# Designing a minibinder for ribosomal protein bS20

A lone histidine, set in a loop among arginine-rich helices, marks the site studied here on bS20, a small ribosomal subunit protein from the Terrabacteria group. The binder is a helical miniprotein of 81 residues.

Target sequence: MPNIKSAIKRVKTTETRNSRNVAQRSAMRTAIKKVEEAAATNADNKEELFVAASKKIDSAVSKGLIHKNKAARNKSRLAAKVK

Starting binder: DIIKEELFAVEDKLLNTNINLKDLQKDAESEIRYLKRKDGKSKKNKKRIRKLRRIRRNIIRMRSFLYREIDIVEDMIDALD

Computed backbone of the complex, before any changes:
Amino acid sequence: MPNIKSAIKRVKTTETRNSRNVAQRSAMRTAIKKVEEAAATNADNKEELFVAASKKIDSAVSKGLIHKNKAARNKSRLAAKVK
Amino acid sequence: DIIKEELFAVEDKLLNTNINLKDLQKDAESEIRYLKRKDGKSKKNKKRIRKLRRIRRNIIRMRSFLYREIDIVEDMIDALD
């Protein structure tokens, strides 16, 4: 068994990582929402927003924050909306 | 939309649990490697390695179930769009 000081440090590190991961997923969801809104209003920057959101989605997969299947579905859906 | 936000919160908990299980899997794998390097032929170490391998298999199975549950939550979120 790890000593109690080691276990306390591991719990704190896990909590910090989980909180950061939730924030990163939230930022990704916000970027997706911005693309959807820009596509609905046919905004001039919709393709720029799509590229930015796609980068966040790909980064999230690489970090293990989301499943690769969800990433593919989101990118395909957004690509269709901005065309 | 309160339902959609609650579903996002559930999804985040499932994803974080899957990541925590991945870390536990890595810890088990590291201890197996340590015991093999130290004295993998010892009866005591062989017994502990077998327990750790069983734990690792169960963790892999639990993570597979979590991916299915995450897919269900994502389908529910998509249905609200």

All structures and binding changes described here are computed predictions, not laboratory observations. Each mutant is made from, and compared with, the working design, meaning the best binder so far.

## Mutant 1

The starting binder has no reliable modelled position on the target, so its contacts are unknown. With isoleucine in place of Val10 and phenylalanine in place of Ile19, both in its first helix, does it bind more or less avidly?

Prediction: Apparently neither; binding looks unchanged. The larger hydrophobic side chains leave its position uncertain, and neither edit is kept.

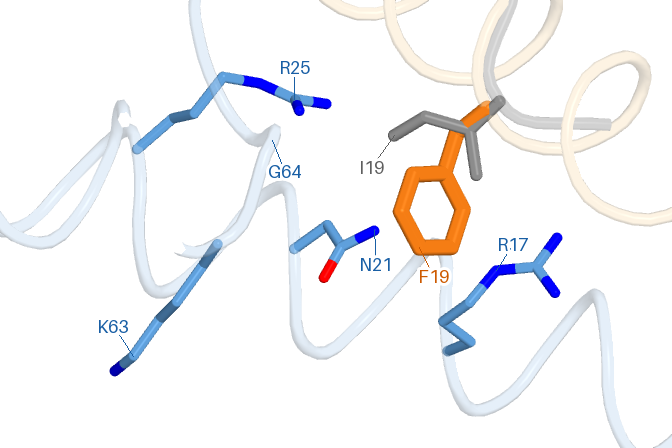
Phenylalanine in place of Ile19, with target Arg17, Asn21, Arg25, Lys63 and Gly64; old side chains are gray, new ones orange and target residues blue. Here and below, any dashes link polar atoms that lie close in one sampled model; the text counts only contacts that most of the models share.

## Mutant 2

Could glutamine in place of Asn16, lengthening an amide side chain in the first helix, give the binder a tighter hold?

Prediction: No, a looser hold is expected. Without a trustworthy arrangement of the two proteins, contacts cannot explain why. Asn16 stays.

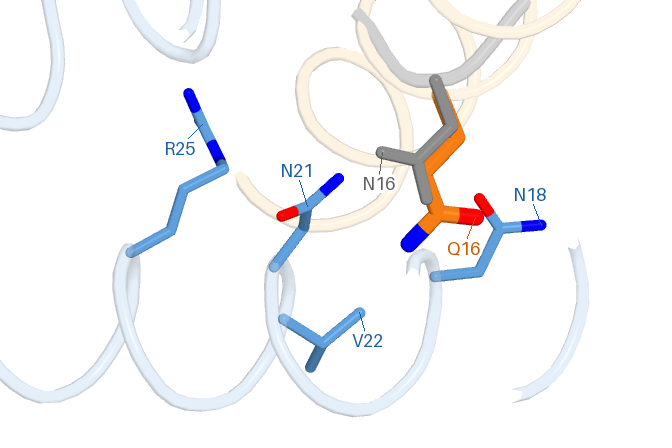
Glutamine in place of Asn16, with target Asn18, Asn21, Val22 and Arg25.

## Mutant 3

How does predicted affinity change with leucine in place of Asn16 and lysine in place of Asp23, both in the binder's first helix?

Prediction: It falls, and both edits are dropped. Trading an acid for a base may be unfavorable against so positive a target, but the placement is still uncertain and either edit could be responsible.

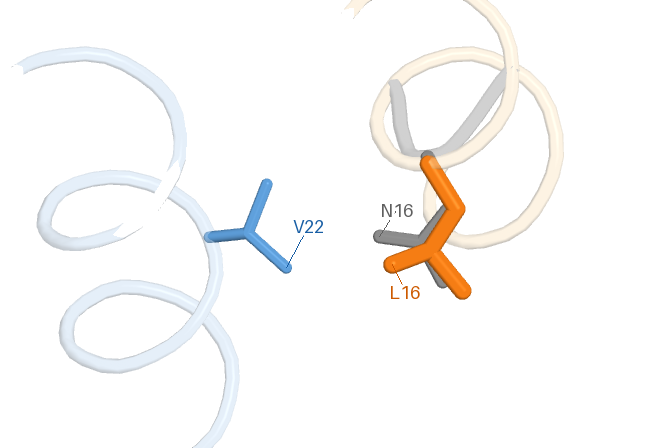
Leucine in place of Asn16, with target Val22 and the old binder superimposed on the new pose.

## Mutant 4

With tyrosine in place of Phe8 in the first helix and glutamate in place of Asp78 in the second, does the binder bind more or less avidly?

Prediction: Neither, it seems. These conservative edits preserve a ring and a negative charge, and no dependable interface emerges. Neither is adopted.

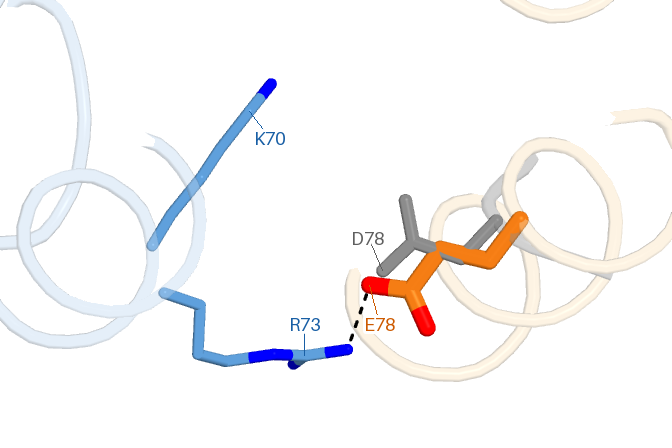
Glutamate in place of Asp78, with target Lys70 and Arg73.

## Mutant 5

Could tyrosine in place of Phe8, on its own, tighten the binder's hold?

Prediction: No, the modelled hold stays similar. The added hydroxyl does not settle the binder on the target, and the starting sequence remains the working design.

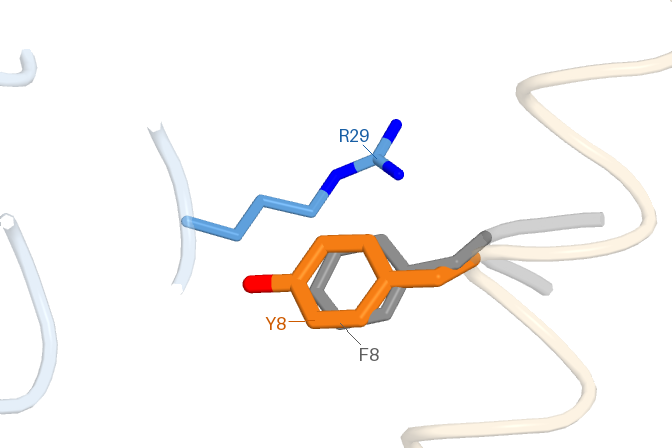
Tyrosine in place of Phe8, with target Arg29.

## Mutant 6

What happens to predicted affinity with phenylalanine in place of Ile19 and glutamate in place of Ile77, one edit in each binder helix?

Prediction: It rises sharply, and the binder now has a well-defined position. Phe19 rests against target Arg17 and Leu65, while Glu77 just grazes target Lys70.

An aromatic ring suits both arginine's flat guanidinium group and leucine's hydrocarbon, and an added acid complements a basic protein. Phe19 brought no gain alongside Ile10 in mutant 1, so Glu77 or the combination may matter, but neither edit is tested alone. Both enter the working design.

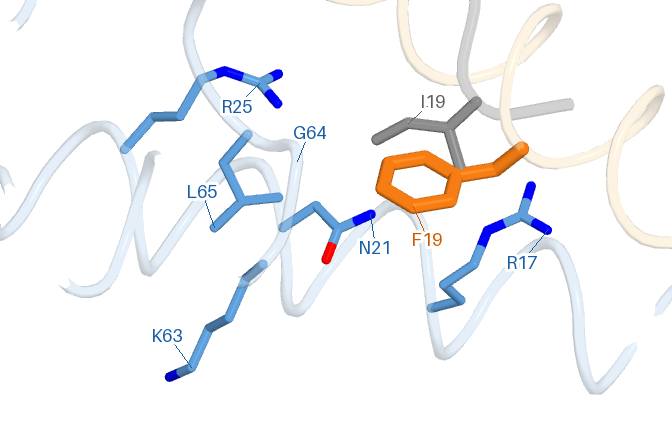
Phenylalanine in place of Ile19, with target residues including Arg17, Arg25 and Leu65.

## Mutant 7

In the binder's first helix, Leu15 lies against target Arg25 and Leu65. Binder Asp78 forms salt bridges with target Lys70 and Arg73 and a hydrogen bond with target Asn74. With phenylalanine in place of Leu15 and glutamate in place of Asp78, is binding more or less avid?

Prediction: Less avid, it seems. Phe15 has the same partners as leucine, but Glu78 retains only Arg73. Binder Asp71 also loses target His67 and Asn69, although the first helix gains polar contacts. The longer acid may fit poorly, though the paired edits leave this unproven. Neither is kept.

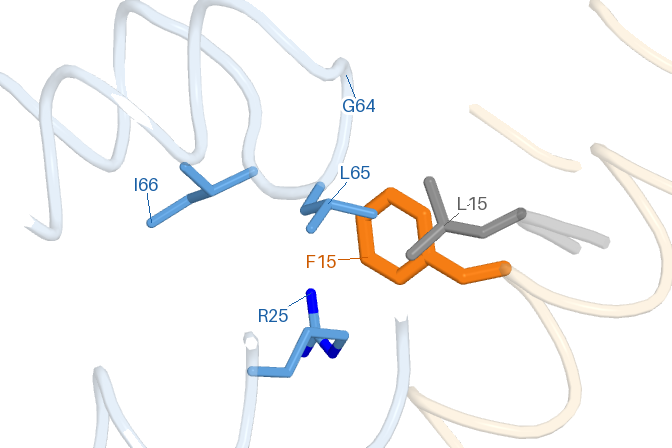
Phenylalanine in place of Leu15, with target Arg25, Gly64, Leu65 and Ile66.

## Mutant 8

Binder Phe8 leans on target Arg29. In the second helix, binder Glu74 touches target Ile66 and Lys70 and hydrogen-bonds to the backbone of target His67. Could tyrosine in place of both Phe8 and Glu74 give a tighter hold?

Prediction: No, the computed hold is looser. Tyr8 still meets Arg29, and Tyr74 keeps the backbone bond while lying against His67 and Lys70. Binder Leu15 and Phe19 both lose target Leu65, which may outweigh new contacts elsewhere. Neither edit can be blamed separately, and the pair is discarded.

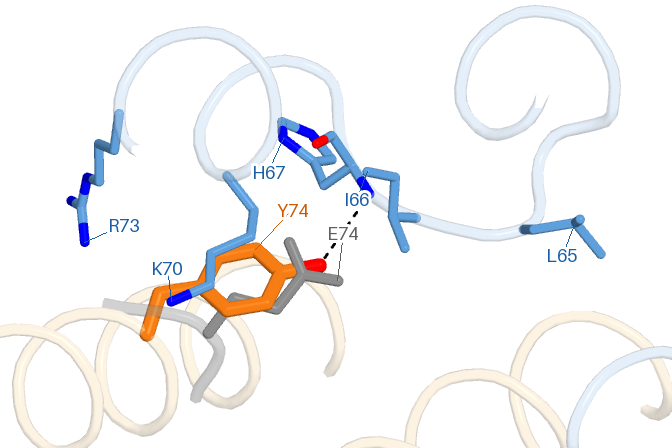
Tyrosine in place of Glu74, with target Leu65, Ile66, His67, Lys70 and Arg73.

## Mutant 9

Binder Leu15 touches target Arg25 and Leu65, while the binder's own Asn18, in the same helix, has no lasting target partner. How does predicted affinity respond to phenylalanine in place of Leu15 and lysine in place of Asn18?

Prediction: It rises. Phe15 keeps both partners and also reaches target Ile66, while binder Phe19 gains target Gly64 and binder Asn20 hydrogen-bonds to target Asn18. Fuller coverage of the loop's hydrophobic residues is a plausible reason. Lys18 finds no stable partner, but an indirect contribution cannot be excluded. Both edits are carried forward.

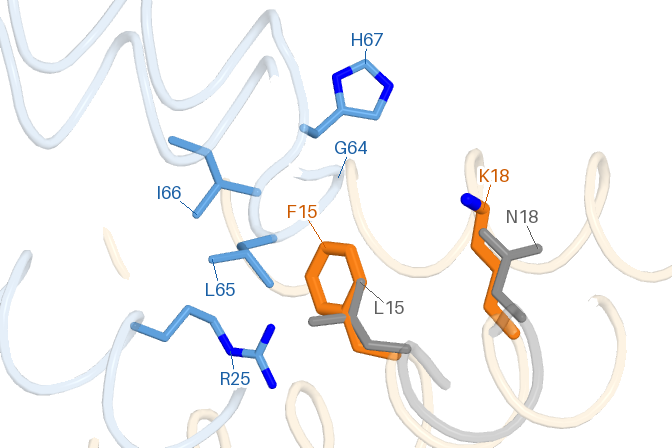
Phenylalanine in place of Leu15 and lysine in place of Asn18, with target Arg25 and Gly64 through His67.

## Mutant 10

In the second helix, binder Asp75 pairs with target Arg73, and binder Asp78 engages target Lys70, Arg73 and Asn74. With glutamate in place of Asp75 and tryptophan in place of Asp78, does the binder bind more or less avidly?

Prediction: Less avidly, it appears. Glu75 bridges to both Lys70 and Arg73, while Trp78 lies against target Arg73, Asn74 and Arg77. Binder Phe15 and Phe19 each lose a contact with the target loop. As in mutant 7, losing Asp78 may be costly, but again a second edit accompanies it. The working design stands.

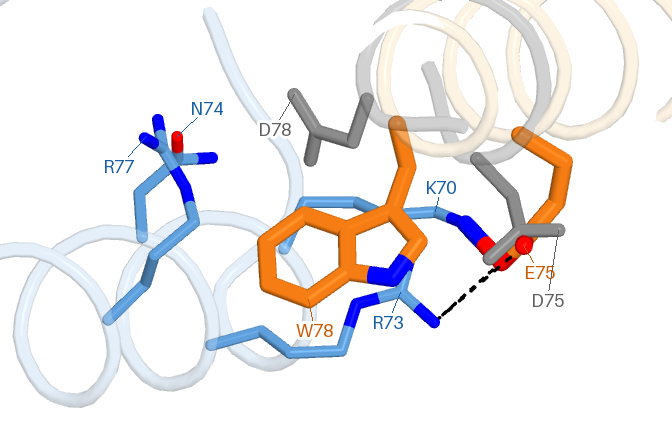
Tryptophan in place of Asp78 and glutamate in place of Asp75, with target Lys70, Arg73, Asn74 and Arg77.

## Mutant 11

Binder Glu74 now touches target Ile66, His67 and Lys70 and hydrogen-bonds to the His67 backbone. Could tyrosine in place of Glu74, alone, give a tighter hold?

Prediction: Yes, a tighter hold is expected, and the edit is kept. Tyr74 preserves the backbone bond and rests against His67 and Lys70. The target histidine also gains contacts with binder Phe15 and Ile70 and a hydrogen bond with binder Asp71, so the ring probably helps enclose it.

The same edit was part of a losing pair in mutant 8. Its value may depend on keeping Phe8 or on having Phe15 and Lys18 already in the binder.

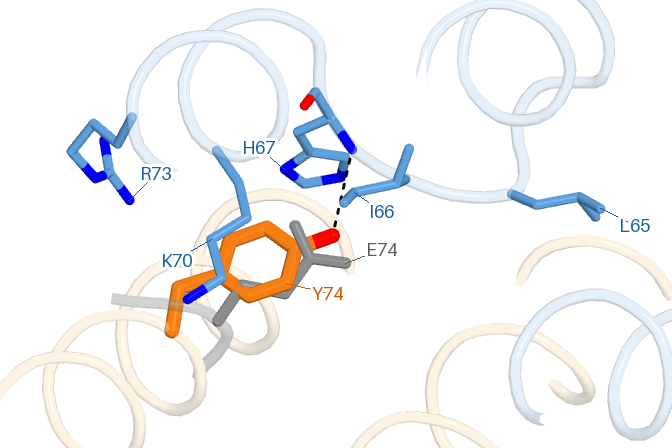
Tyrosine in place of Glu74, with target Leu65 through His67, Lys70 and Arg73.

## Mutant 12

In the first helix, binder Asp12 touches target Val22 and forms salt bridges with target Arg25 and Arg29. Binder Phe15 spans target Arg25, Leu65, Ile66 and His67. What does isoleucine in place of both Asp12 and Phe15 do to predicted affinity?

Prediction: It falls steeply, and the binder shifts on the target. Ile12 touches Val22 and Arg25 but cannot form salt bridges, and Ile15 reaches only Leu65. Binder Glu11 loses its bridge to Arg29, and binder Tyr74 its backbone bond. Removing the charge and the broad ring together probably undermines the whole arrangement. Both edits are rejected.

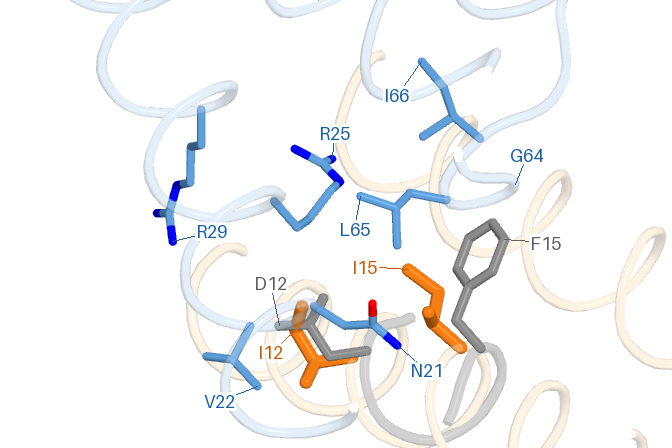
Isoleucine in place of Phe15 and Asp12, with target residues including Val22, Arg25, Arg29 and Leu65.

## Mutant 13

Binder Asp23 forms a salt bridge with target Arg17. With asparagine in place of Asp23, is binding more or less avid?

Prediction: Apparently neither. Asn23 hydrogen-bonds to target Thr14 instead, and binder Phe19 also reaches that threonine, while binder Asn20 loses its bond to Arg17. The gains may roughly offset the losses. Asp23 stays.

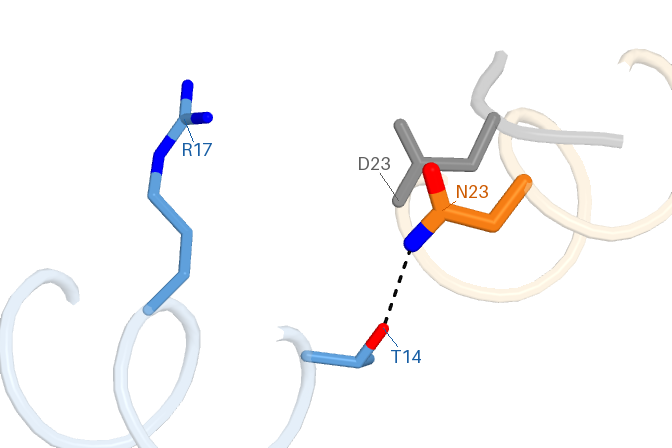
Asparagine in place of Asp23, with target Thr14 and Arg17.

## Mutant 14

Binder Phe15 covers target Arg25 and Leu65 through His67, while binder Tyr74 meets target His67 and Lys70. Could glutamine in place of both Phe15 and Tyr74 tighten the hold?

Prediction: No, the modelled hold is far looser. Gln15 touches Arg25 and hydrogen-bonds to the Leu65 backbone, and Gln74 keeps only Lys70. Binder Tyr67, Ile70 and Asp71 all lose the target histidine. Flexible amides seem unable to replace the rings around this loop, although each edit's share is unknown. Both rings are retained.

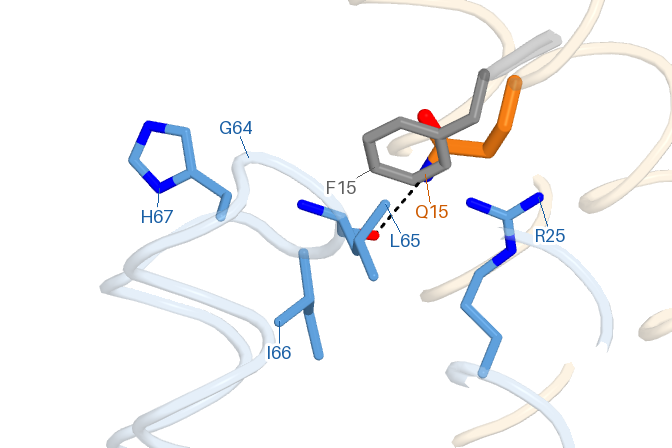
Glutamine in place of Phe15, with target Arg25 and Gly64 through His67.

## Mutant 15

Binder Asn16 sits against target Asn18. How does predicted affinity change with serine in place of Asn16?

Prediction: It holds steady. Ser16 makes the same contact, suggesting that a small polar side chain is enough here. The working design keeps Asn16.

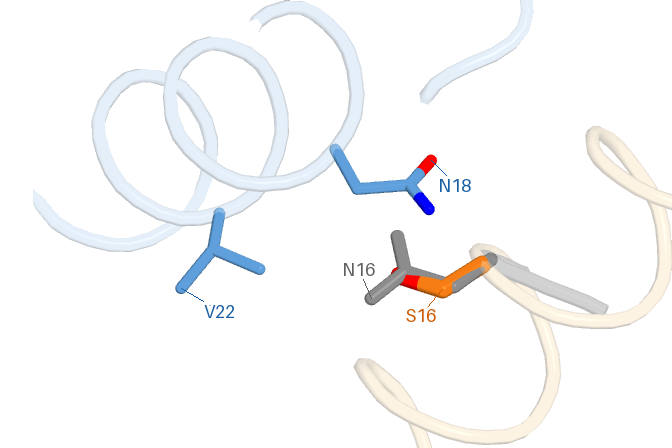
Serine in place of Asn16, with target Asn18 and Val22.

## Mutant 16

Farther along the first helix, binder Asp27 forms a salt bridge with target Arg10. With tyrosine in place of Asp27, does the binder bind more or less avidly?

Prediction: Binding looks unchanged. Tyr27 gives up the bridge and only brushes target Pro2. An ion pair at the rim, probably exposed to water, may contribute little. The edit is not adopted.

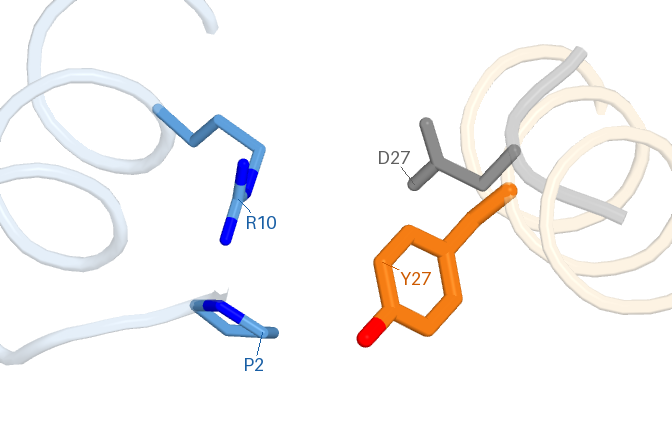
Tyrosine in place of Asp27, with target Pro2 and Arg10.

## Mutant 17

Binder Glu11, in the first helix, forms a salt bridge with target Arg29. Could glutamine in place of Glu11 give a tighter hold?

Prediction: No, a looser hold is expected. Gln11 hardly reaches Arg29, and binder Phe15 loses target Ile66. Because glutamine is nearly the same size as glutamate, the missing charge is the likely cause. Glu11 stays.

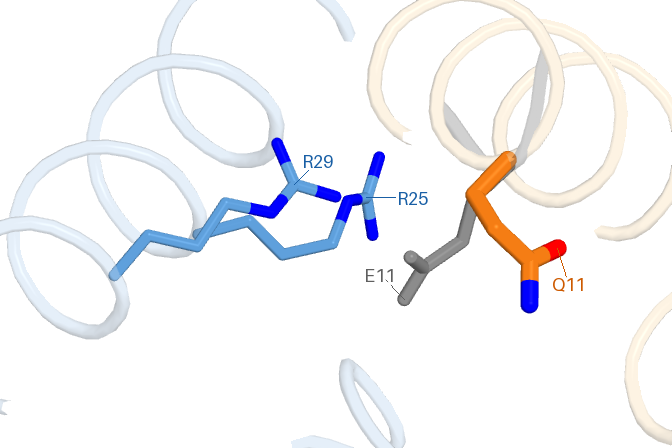
Glutamine in place of Glu11, with target Arg25 and Arg29.

## What this target wants from a binder

The best design overall is mutant 11, which has a confidently modelled interface and is predicted to bind far better than the start. It carries phenylalanine in place of Leu15 and Ile19, lysine in place of Asn18, tyrosine in place of Glu74 and glutamate in place of Ile77.

Final binder: DIIKEELFAVEDKLFNTKFNLKDLQKDAESEIRYLKRKDGKSKKNKKRIRKLRRIRRNIIRMRSFLYREIDIVYDMEDALD

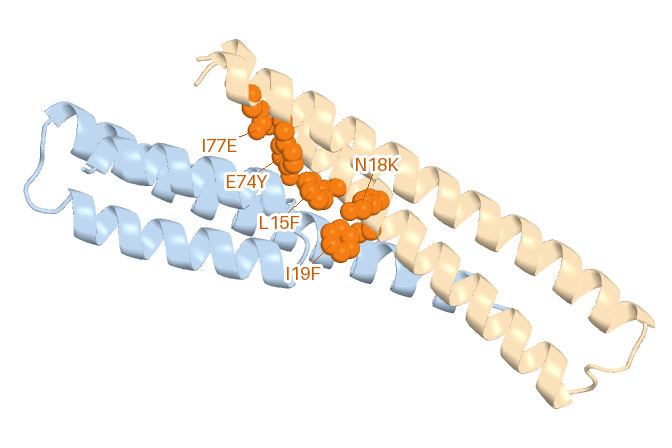
The whole final complex, with the target pale blue, the binder pale orange and side chains that differ from the start as orange spheres.

The predictions favor an aromatic center flanked by acids. Binder Phe15 covers target Arg25 and the loop from Leu65 to His67. Binder Tyr74 bonds to that histidine's backbone and surrounds it together with binder Tyr67, Ile70 and Asp71. Another binder ring, Phe19, lies against target Arg17.

On one flank, binder Glu11 and Asp12 pair with target Arg29, and Asp12 also with target Arg25. On the other, binder Glu77 and Asp78 pair with target Lys70, and Asp78 also with target Arg73. The evidence is most direct for Glu11 and Tyr74, each isolated by a single edit.

The binder tolerates serine at position 16, asparagine at 23 and tyrosine at 27, without predicted gain. The predictions argue against neutralizing Glu11 and, on the evidence of paired edits, against replacing Asp12 with a hydrophobic residue, enlarging Asp78, or trading the rings at 15 and 74 for smaller branched or flexible polar side chains.